# A nanobody on the strand edge and helix of a HicB family protein

## The surface under the binder

The target is a HicB family protein from *Acaryochloris marina*. The binder, a nanobody, covers a surface made of three parts: two neighbouring strands (Ile18 to Arg22 and Ala31 to Gln35), the loop joining them (Arg27 to Ile30), and a helix running from Glu39 to Val58. The surface is mixed. Ala31, Val29 and Phe20 offer greasy patches, while Asp33, Glu39 and Asp50 make much of the rest acidic.

Target sequence: MKYKGYESVVEFDANDQIFFGRVLGIRDVIAFDGQTADELKQSFHNVIDDYLADCQQVGKDPSQSK

Starting binder sequence: DVQLQESGGGSVQAGGSLTLSCTASGLVDSISNAGWYRQAPGKERELIATITRRGPTVYKDSVQGRFIITRDNTGDNTKSTVTLQMNRLKPEDTAVYYCNTLLRVGSASTWGQGTRVTVSS

The predicted pose of the binder on its target:
């Protein structure tokens, strides 16, 4: 998935029956989950938005996929 | 506003272990993703471990297999506790450690003061 210049990969955990994702190509380990594809997409958008806000608070340059 | 309190830091020799705790308190509508950050002197704050709302975890390669993030969701929804078990500590793990919860409801997170971890060789 792609959002605001960030890419993610998605996996399905068959044991817990849940989708989870992690953001690629950056130093920070950002993860998210969802029970449906739509919930997963919203969770991805939310964690990226929160990450960008946190970076602004601490003056960190948000890393991009390289 | 949500308030964050980190604890459990200290000085240990290389190979030692520490357990960090993070309590988030204040107005919390739902459990969100949580993470542990660290900042060494002269470096940027980095997110090294994340636990998602439903439990999946992701770790930075430098701590994978040594650090374990867990979350305790018992009790009411005004408190959340996140723990970082740090094993086989190395001098390069020396930093101030911060937790943060990625809140979904309309309030900016406030960083705590952090907890210092010092690992001597």
């Amino acid at each position: 998935m792609k959002y605001k210049g960030y890419e993610s990969v998605v996996e399905f955990d068959a044991n817990d029956q849940i989708f989870f994702g992690r953001v690629l190509g950056i130093r920070d380990v950002i993860a998210f989950d969802g029970q449906t594809a739509d919930e997963l997409k919203q969770s991805f958008h939310n964690v990226i938005d929160d990450y960008l806000a946190d970076c602004q608070q601490v003056g960190k340059d948000p890393s991009q996929s390289k | 506003d949500v308030q964050l309190q980190e604890s459990g830091g200290g000085s240990v020799q290389a190979g030692g272990s520490l357990t960090l705790s993070c309590t988030a308190s204040g107005l919390v509508d739902s459990i969100s993703n949580a993470g542990w950050y660290r900042q060494a002197p002269g470096k940027e704050r980095e997110l090294i471990a994340t636990i998602t709302r439903r439990g999946p975890t992701v770790y930075k390669d430098s701590v994978q297999g040594r650090f374990i993030i867990t979350r305790d969701n018992t009790g009411d929804n005004t408190k959340s506790t996140v723990t970082l078990q740090m094993n086989r500590l190395k001098p390069e793990d020396t930093a101030v450690y911060y937790c943060n919860t990625l809140l979904r409801v309309g309030s900016a997170s406030t960083w705590g003061q952090g907890t210092r971890v010092t690992v001597s060789s």

Residues are numbered sequentially along each chain. Structures and binding outcomes alike are computed from predicted interfaces, not measured.

In the starting design, the binder's CDR2 lies along the strands. Its Thr52 and Arg54 meet target Asp33, and its Val58 rests on target Val29 and Ala31. The framework residue Leu47 pairs with target Val29 through backbone hydrogen bonds, and CDR3 reaches toward the target helix. This design is the first baseline.

## The CDR2 turn and the tip of CDR3

The first design carries Gly55→Leu and Leu102→Gln. Gly55, in the CDR2 turn, only brushes target Asp33; Leu102, in CDR3, lightly touches target Val47 and Asp50. Here's what the pair does to this binder: it is predicted to lower affinity by a large margin. The model gives no reliable placement for either new side chain, so the contacts cannot explain the drop. Leucine's added bulk in the turn is one possible cause. The baseline stays.

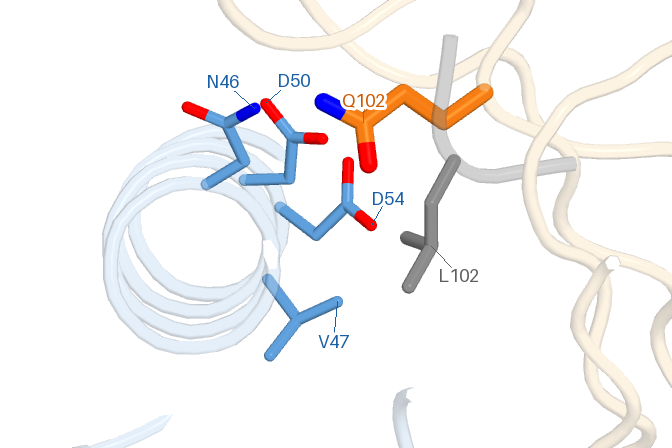
Leu102→Gln laid onto the earlier design's pose, with the old side chain in gray, the new one in orange, and target Asn46, Val47, Asp50 and Asp54 in blue. Only one of the repeated predictions is pictured each time, with dashes for its possible hydrogen bonds; a bond that most other predictions lack is treated as absent in the text.

The next design combines Arg54→Lys, Gly55→Pro and Ser109→Thr. Arg54 packs on target Ile18, Asp33 and Gln35, forms salt bridges with Asp33 and Glu39, and bonds to Asp33 through its backbone. Gly55 grazes Asp33, and Ser109, late in CDR3, makes a backbone hydrogen bond to target Gln57. For binding to the target, the combination is expected to be strongly detrimental. Again the interface is not reliably placed. Lysine keeps the positive charge, so charge alone does not account for the result; proline's rigidity in the turn may contribute. The baseline is unchanged.

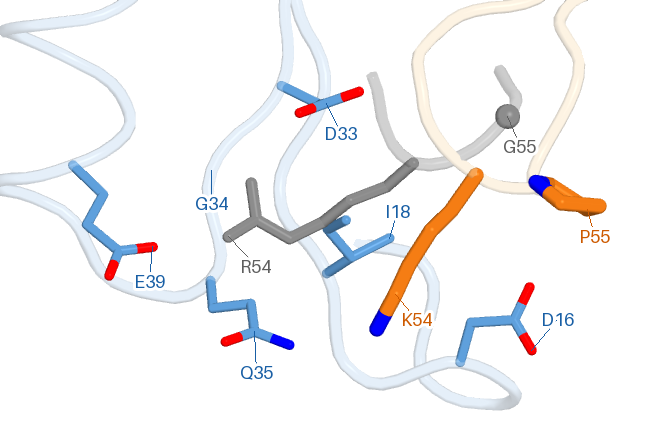
Arg54→Lys and Gly55→Pro, with target Asp16, Ile18, Asp33, Gly34, Gln35 and Glu39.

A change is then made to the binder: Thr52→Ser with Leu103→Met. Thr52, in CDR2, packs on target Ala31, Phe32 and Asp33 and hydrogen-bonds to Asp33, while Leu103 in CDR3 just touches target Asp50. The predicted outcome for binding is a steep decline, and no dependable set of new contacts emerges. Serine is smaller than threonine and has less to pack with, which may matter here, but the two swaps are not separated. The baseline holds.

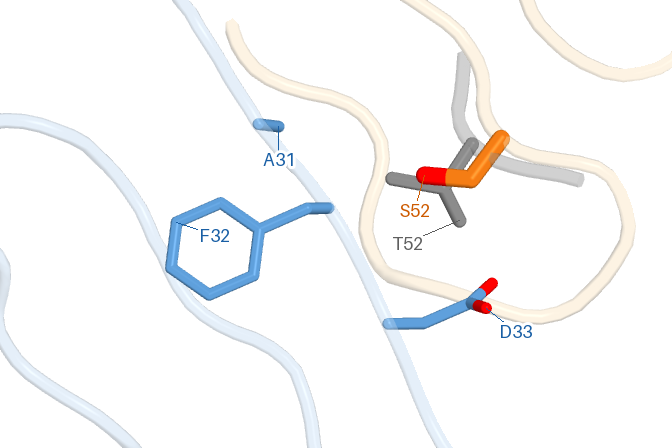
Thr52→Ser laid onto the earlier design's pose, with target Ala31, Phe32 and Asp33.

Thr50→Ile, Leu103→Ile and Ala108→Tyr come together in the following design. Thr50, at the start of CDR2, packs on target Ala31 and hydrogen-bonds to the backbone of Val29. Leu103 has its slight contact with Asp50, and Ala108 has no steady contact. The variant looks like a much worse binder than the baseline, by prediction. Its interface is not modelled with confidence, and nothing shows which swap is responsible. The baseline remains.

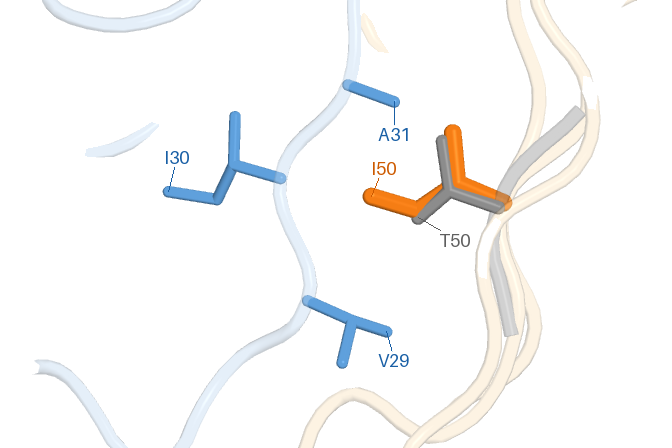
Thr50→Ile laid onto the earlier design's pose, with target Val29, Ile30 and Ala31.

## The far end of CDR2

Here the swaps are Val58→Tyr and Tyr59→Phe. Val58 sits on target Val29 and Ala31, and Tyr59 makes a minor contact with Val29. The variant is annotated, on predicted grounds, as strongly affinity-lowering, with no trustworthy contacts to report. Tyrosine may be too large or too polar for the small, greasy spot that valine occupies, though Tyr59→Phe cannot be excluded. The baseline is kept.

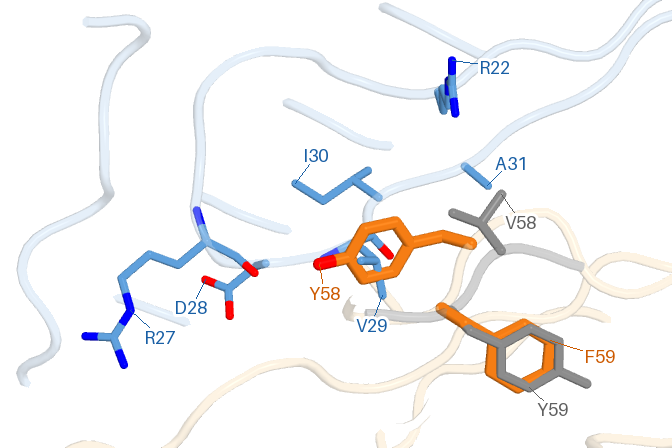
Val58→Tyr and Tyr59→Phe laid onto the earlier design's pose, with target Arg22, Arg27, Asp28, Val29, Ile30 and Ala31.

Val58 is also swapped in the next design, Val58→Ser, alongside Leu102→Asn. The residues replaced are the valine on Val29 and Ala31 and the CDR3 leucine lightly touching Val47 and Asp50. Should the binder carry both swaps, its affinity for the target is predicted to fall sharply. The model again settles on no clear interface. Serine is small and polar, a poor replacement for a greasy contact, but the loss may be shared with position 102. The baseline does not move.

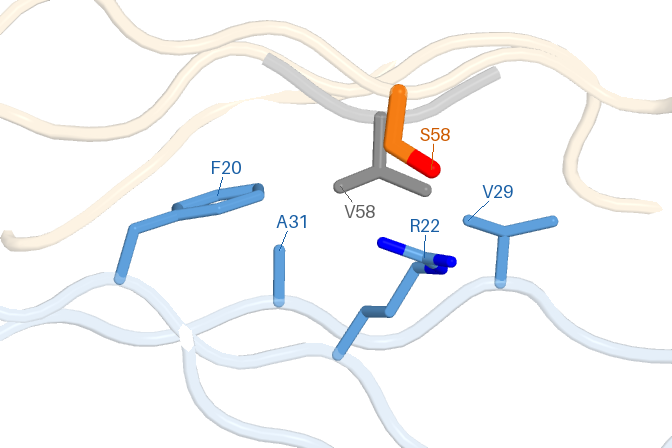
Val58→Ser, with target Phe20, Arg22, Val29 and Ala31.

Next come Arg54→Tyr and Val58→Leu. Arg54 holds its salt bridges to target Asp33 and Glu39 and its packing on Ile18, Asp33 and Gln35; Val58 covers Val29 and Ala31. Here's what the pair does to this binder: it is predicted to raise affinity, plainly though not hugely. Tyr54 keeps the backbone hydrogen bond to Asp33, hydrogen-bonds to Glu39, and packs on Ile18, Asp33, Gly34, Gln35 and Glu39. Leu58 keeps valine's contacts and adds target Arg22. Thr50 loses its hydrogen bond to Val29, so that bond appears dispensable. Broader packing probably outweighs the lost salt bridges, with credit shared between the swaps. This design becomes the baseline.

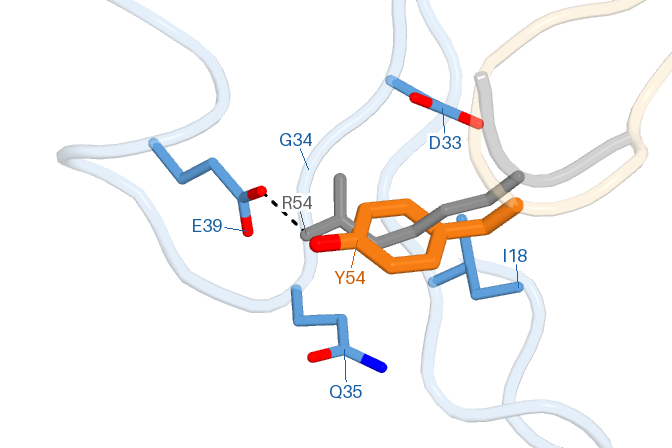
Arg54→Tyr, with target Ile18, Asp33, Gly34, Gln35 and Glu39.

From that baseline, a design takes Tyr54→Pro and Leu58→Val. It replaces the tyrosine just described, with its packing and its bond to Glu39, and returns position 58 to its starting residue. For binding to the target, the combination is predicted to be severely detrimental, and the pose is no longer reliable. Proline has neither an aromatic ring nor a hydroxyl to replace what tyrosine supplies. Valine at 58 was workable in the starting design, so Pro54 is the likelier culprit, though not a proven one. The baseline stays with Tyr54 and Leu58.

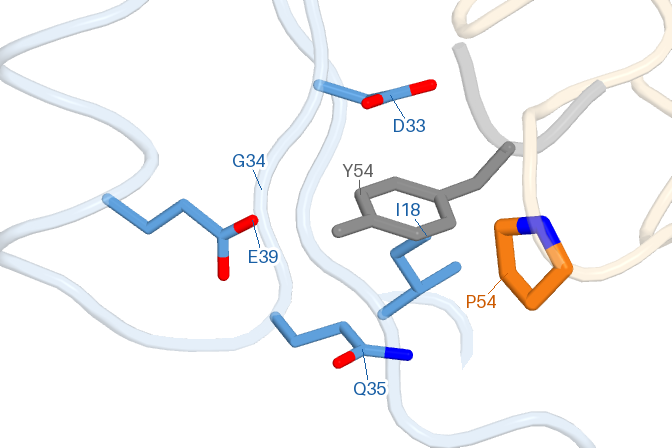
Tyr54→Pro, with target Ile18, Asp33, Gly34, Gln35 and Glu39.

## Thr52 and the CDR3 arm

A change is made to the binder: Thr52→Glu and Arg104→Asn. Thr52 packs on target Ala31, Phe32 and Asp33 and hydrogen-bonds to Asp33; Arg104, in CDR3, forms a salt bridge with target Asp50. The predicted outcome is a large decline, without a confident interface. Charge offers a simple inference: glutamate brings a negative charge toward Asp33, while asparagine gives up a positive one near Asp50. The baseline stands.

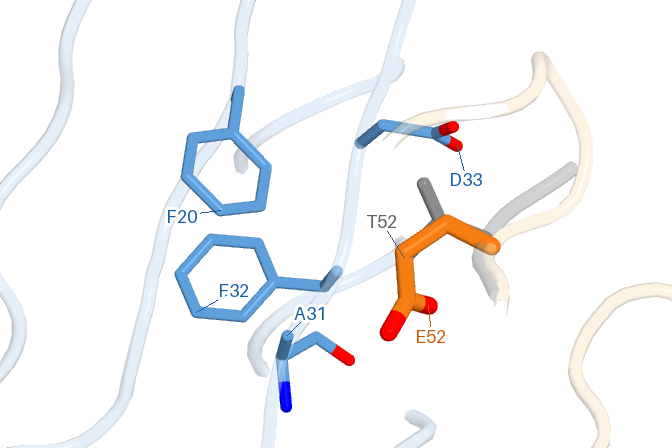
Thr52→Glu, with target Phe20, Ala31, Phe32 and Asp33.

Thr52→Ser returns in the next design, now with Leu102→Phe. Threonine has the contacts just listed, and Leu102 barely reaches Asp50. The variant looks like a far worse binder than the baseline, according to the prediction. This time the contacts can be read. Ser52 still packs on Phe32 and Asp33 but loses both Ala31 and the hydrogen bond to Asp33. Phe102 gains packing on Asp50. The weaker hold of the smaller serine is a plausible reason, though phenylalanine's part is not isolated. The baseline is retained.

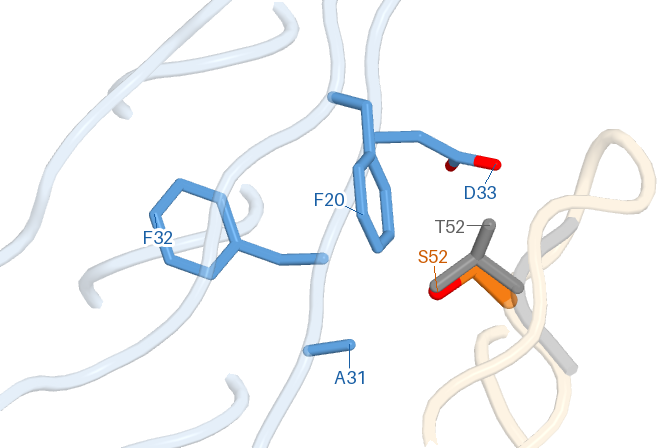
Thr52→Ser, with target Phe20, Ala31, Phe32 and Asp33.

Three CDR3 swaps follow: Leu102→Tyr, Leu103→Gly and Val105→Arg. Both leucines have only slight contact with target Asp50, and Val105 has no steady contact. The variant is annotated as strongly affinity-enhancing, again a prediction. Tyr102 packs on Val47 and its side chain hydrogen-bonds to the backbone of Ala31. Gly103 makes backbone hydrogen bonds to Asn46 and Asp50, while Arg105 only skims Gln42 and Asn46. In CDR2, the binder's Arg53 now forms a salt bridge with Asp33 and packs on Glu39. Tyrosine, both aromatic and polar, suits this mixed site, but the three swaps share the credit. This design is the new baseline.

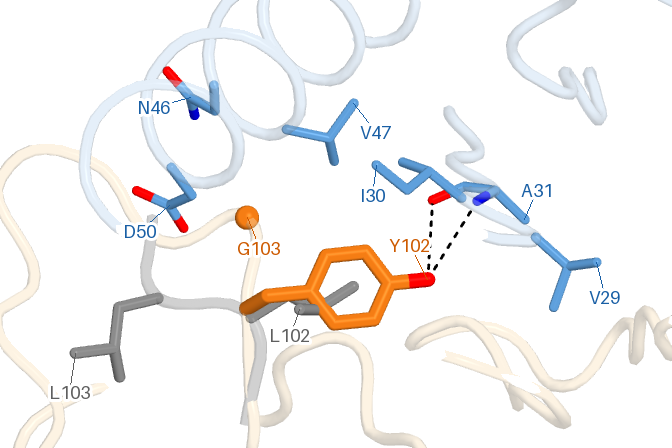
Leu102→Tyr and Leu103→Gly, with target Val29, Ile30, Ala31, Asn46, Val47 and Asp50.

## The CDR2 rim and the CDR3 anchor

Pro56→Val, Arg104→Tyr and Ala108→Pro are tried together. Pro56 packs on target Phe20 at the rim of CDR2, Arg104 now only grazes Asp50, and Ala108 touches nothing steadily. Should the binder carry these swaps, its affinity for the target is expected to hold about steady. Val56 still packs on Phe20, Tyr104 still grazes Asp50, and Pro108 remains without steady contact. Like proline, valine is nonpolar, which fits the greasy Phe20. Arg53 loses its side-chain contacts with Asp33 and its packing on Glu39, and the contacts do not explain why this costs so little. The baseline is not replaced.

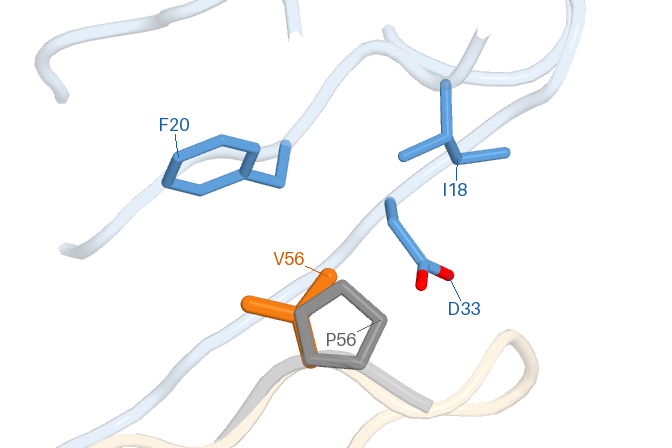
Pro56→Val, with target Ile18, Phe20 and Asp33.

The next design has Tyr54→Phe, Leu58→Met and Tyr102→Ile. Tyr54 packs along the strand and hydrogen-bonds to Glu39, Leu58 covers Arg22, Val29 and Ala31, and Tyr102 bonds to the backbone of Ala31 while packing on Val47. Here's what the trio does to this binder: it is predicted to lower affinity greatly. Phe54 keeps most of the packing but loses the contacts with Glu39. Met58 keeps all of leucine's contacts, and Ile102 keeps Val47 but not the bond to Ala31. The likely cost is the loss of two tyrosine hydroxyls, whose shares cannot be divided. The baseline persists.

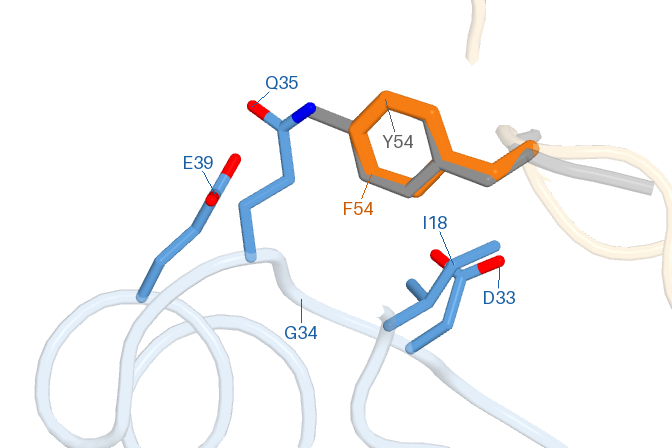
Tyr54→Phe, with target Ile18, Asp33, Gly34, Gln35 and Glu39.

Arg53→Gly and Tyr102→Glu are paired next. Arg53 forms salt bridges with target Asp33 and Glu39 and hydrogen-bonds to Ser43; Tyr102 holds Ala31 and Val47. For binding to the target, the pair is predicted to be detrimental, a plain loss and not an extreme one. Gly53 keeps only a backbone hydrogen bond to Asp33, and Glu102 touches Ile30, Val47 and Asp50 only weakly. Both swaps make the binder more negative against an acidic surface, a reasonable but unseparated explanation. The baseline carries on.

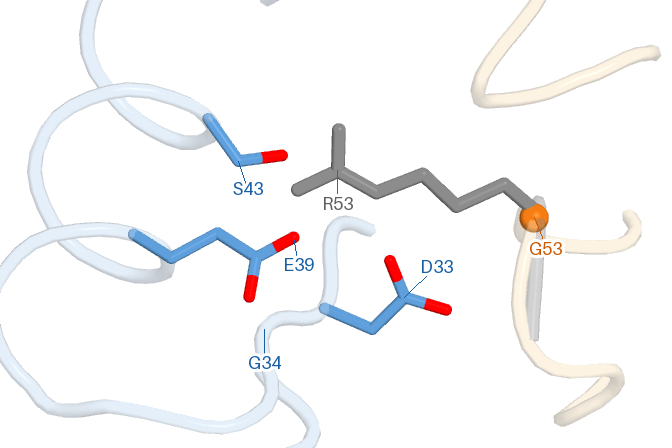
Arg53→Gly, with target Asp33, Gly34, Glu39 and Ser43.

A further change is made to the binder: Pro56→Ile, Arg105→Ala and Gly106→Ser. Pro56 rests on Phe20, Arg105 skims Gln42 and Asn46, and Gly106 has no steady contact. The predicted outcome for binding is essentially no change. Ile56 still packs on Phe20, Ala105 keeps a faint touch on Asn46, and Ser106 stays clear of the target. A nonpolar side chain again seems sufficient at 56, and the charge at 105 seems to add little. The baseline is the same as before.

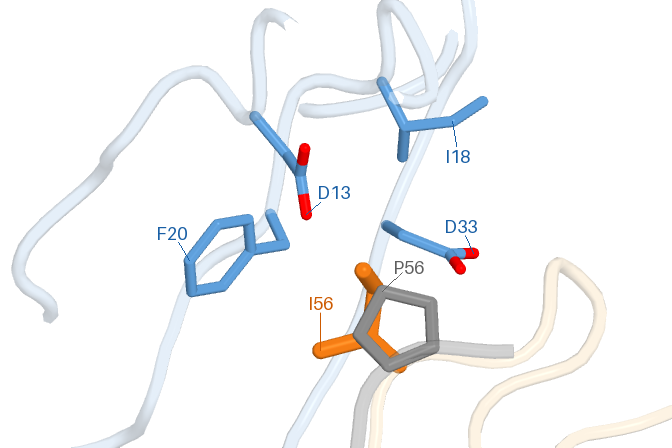
Pro56→Ile, with target Asp13, Ile18, Phe20 and Asp33.

Thr50→Trp, Thr52→Tyr and Arg53→Thr are combined in another design. Thr50 lightly touches Val29 and Ala31, Thr52 packs on Phe20, Ala31, Phe32 and Asp33 and bonds to Asp33, and Arg53 has its salt bridges to Asp33 and Glu39. The variant looks like a far worse binder than the baseline, as modelled, and its interface is not reliably placed. Two large aromatic residues may crowd a space that suited threonines, and the loss of arginine's charge may add to the harm. The baseline is not displaced.

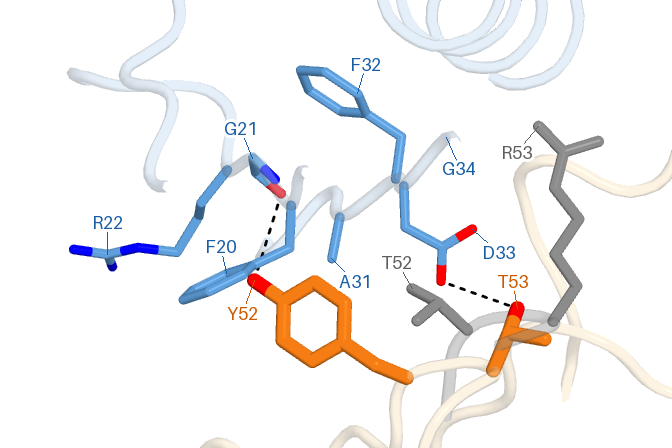
Thr52→Tyr and Arg53→Thr, with target Phe20, Gly21, Arg22, Ala31, Phe32, Asp33 and Gly34.

## The full interface

The best design overall is therefore the one that gained Leu102→Tyr, Leu103→Gly and Val105→Arg on top of Arg54→Tyr and Val58→Leu. It is predicted to bind far better than the start.

Final binder sequence: DVQLQESGGGSVQAGGSLTLSCTASGLVDSISNAGWYRQAPGKERELIATITRYGPTLYKDSVQGRFIITRDNTGDNTKSTVTLQMNRLKPEDTAVYYCNTYGRRGSASTWGQGTRVTVSS

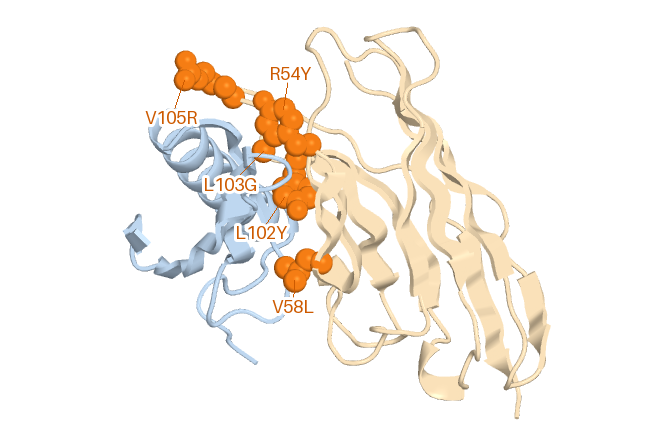
The whole final complex, with the target in pale blue, the binder in pale orange, and side chains that differ from the start as orange spheres.

## What this target wants from a binder

The predictions favor a CDR2 that lies along the strands and a CDR3 that grips the helix. At 54, they favor tyrosine, which packs along the strand and hydrogen-bonds to target Glu39; proline and phenylalanine there both came in designs that fared far worse. At 52, threonine is the safest choice: designs with serine, glutamate or tyrosine all fell sharply, though each carried other swaps. At 58, a greasy, unbranched-to-medium side chain such as leucine suits Val29 and Ala31, while tyrosine and serine appeared only in failing combinations.

In CDR3, tyrosine at 102 pairs well with Ala31 and Val47, and glycine at 103 lets the backbone bond to the helix, though their shares are not separated. At 53, arginine suits acidic Asp33 and Glu39, but its contacts can vanish without a predicted penalty, so its value is less certain. Position 56 needs only something nonpolar against Phe20, and 105 tolerates alanine.

What to avoid, on these predictions, is added negative charge facing Asp33 or Asp50, and bulk in the Gly55 turn or at Thr50, with the caution that these swaps were never tested alone. The framework contacts of Leu47 with Val29 and of Arg45 with target Lys60 recur in the final design and were never varied, so they are best left in place.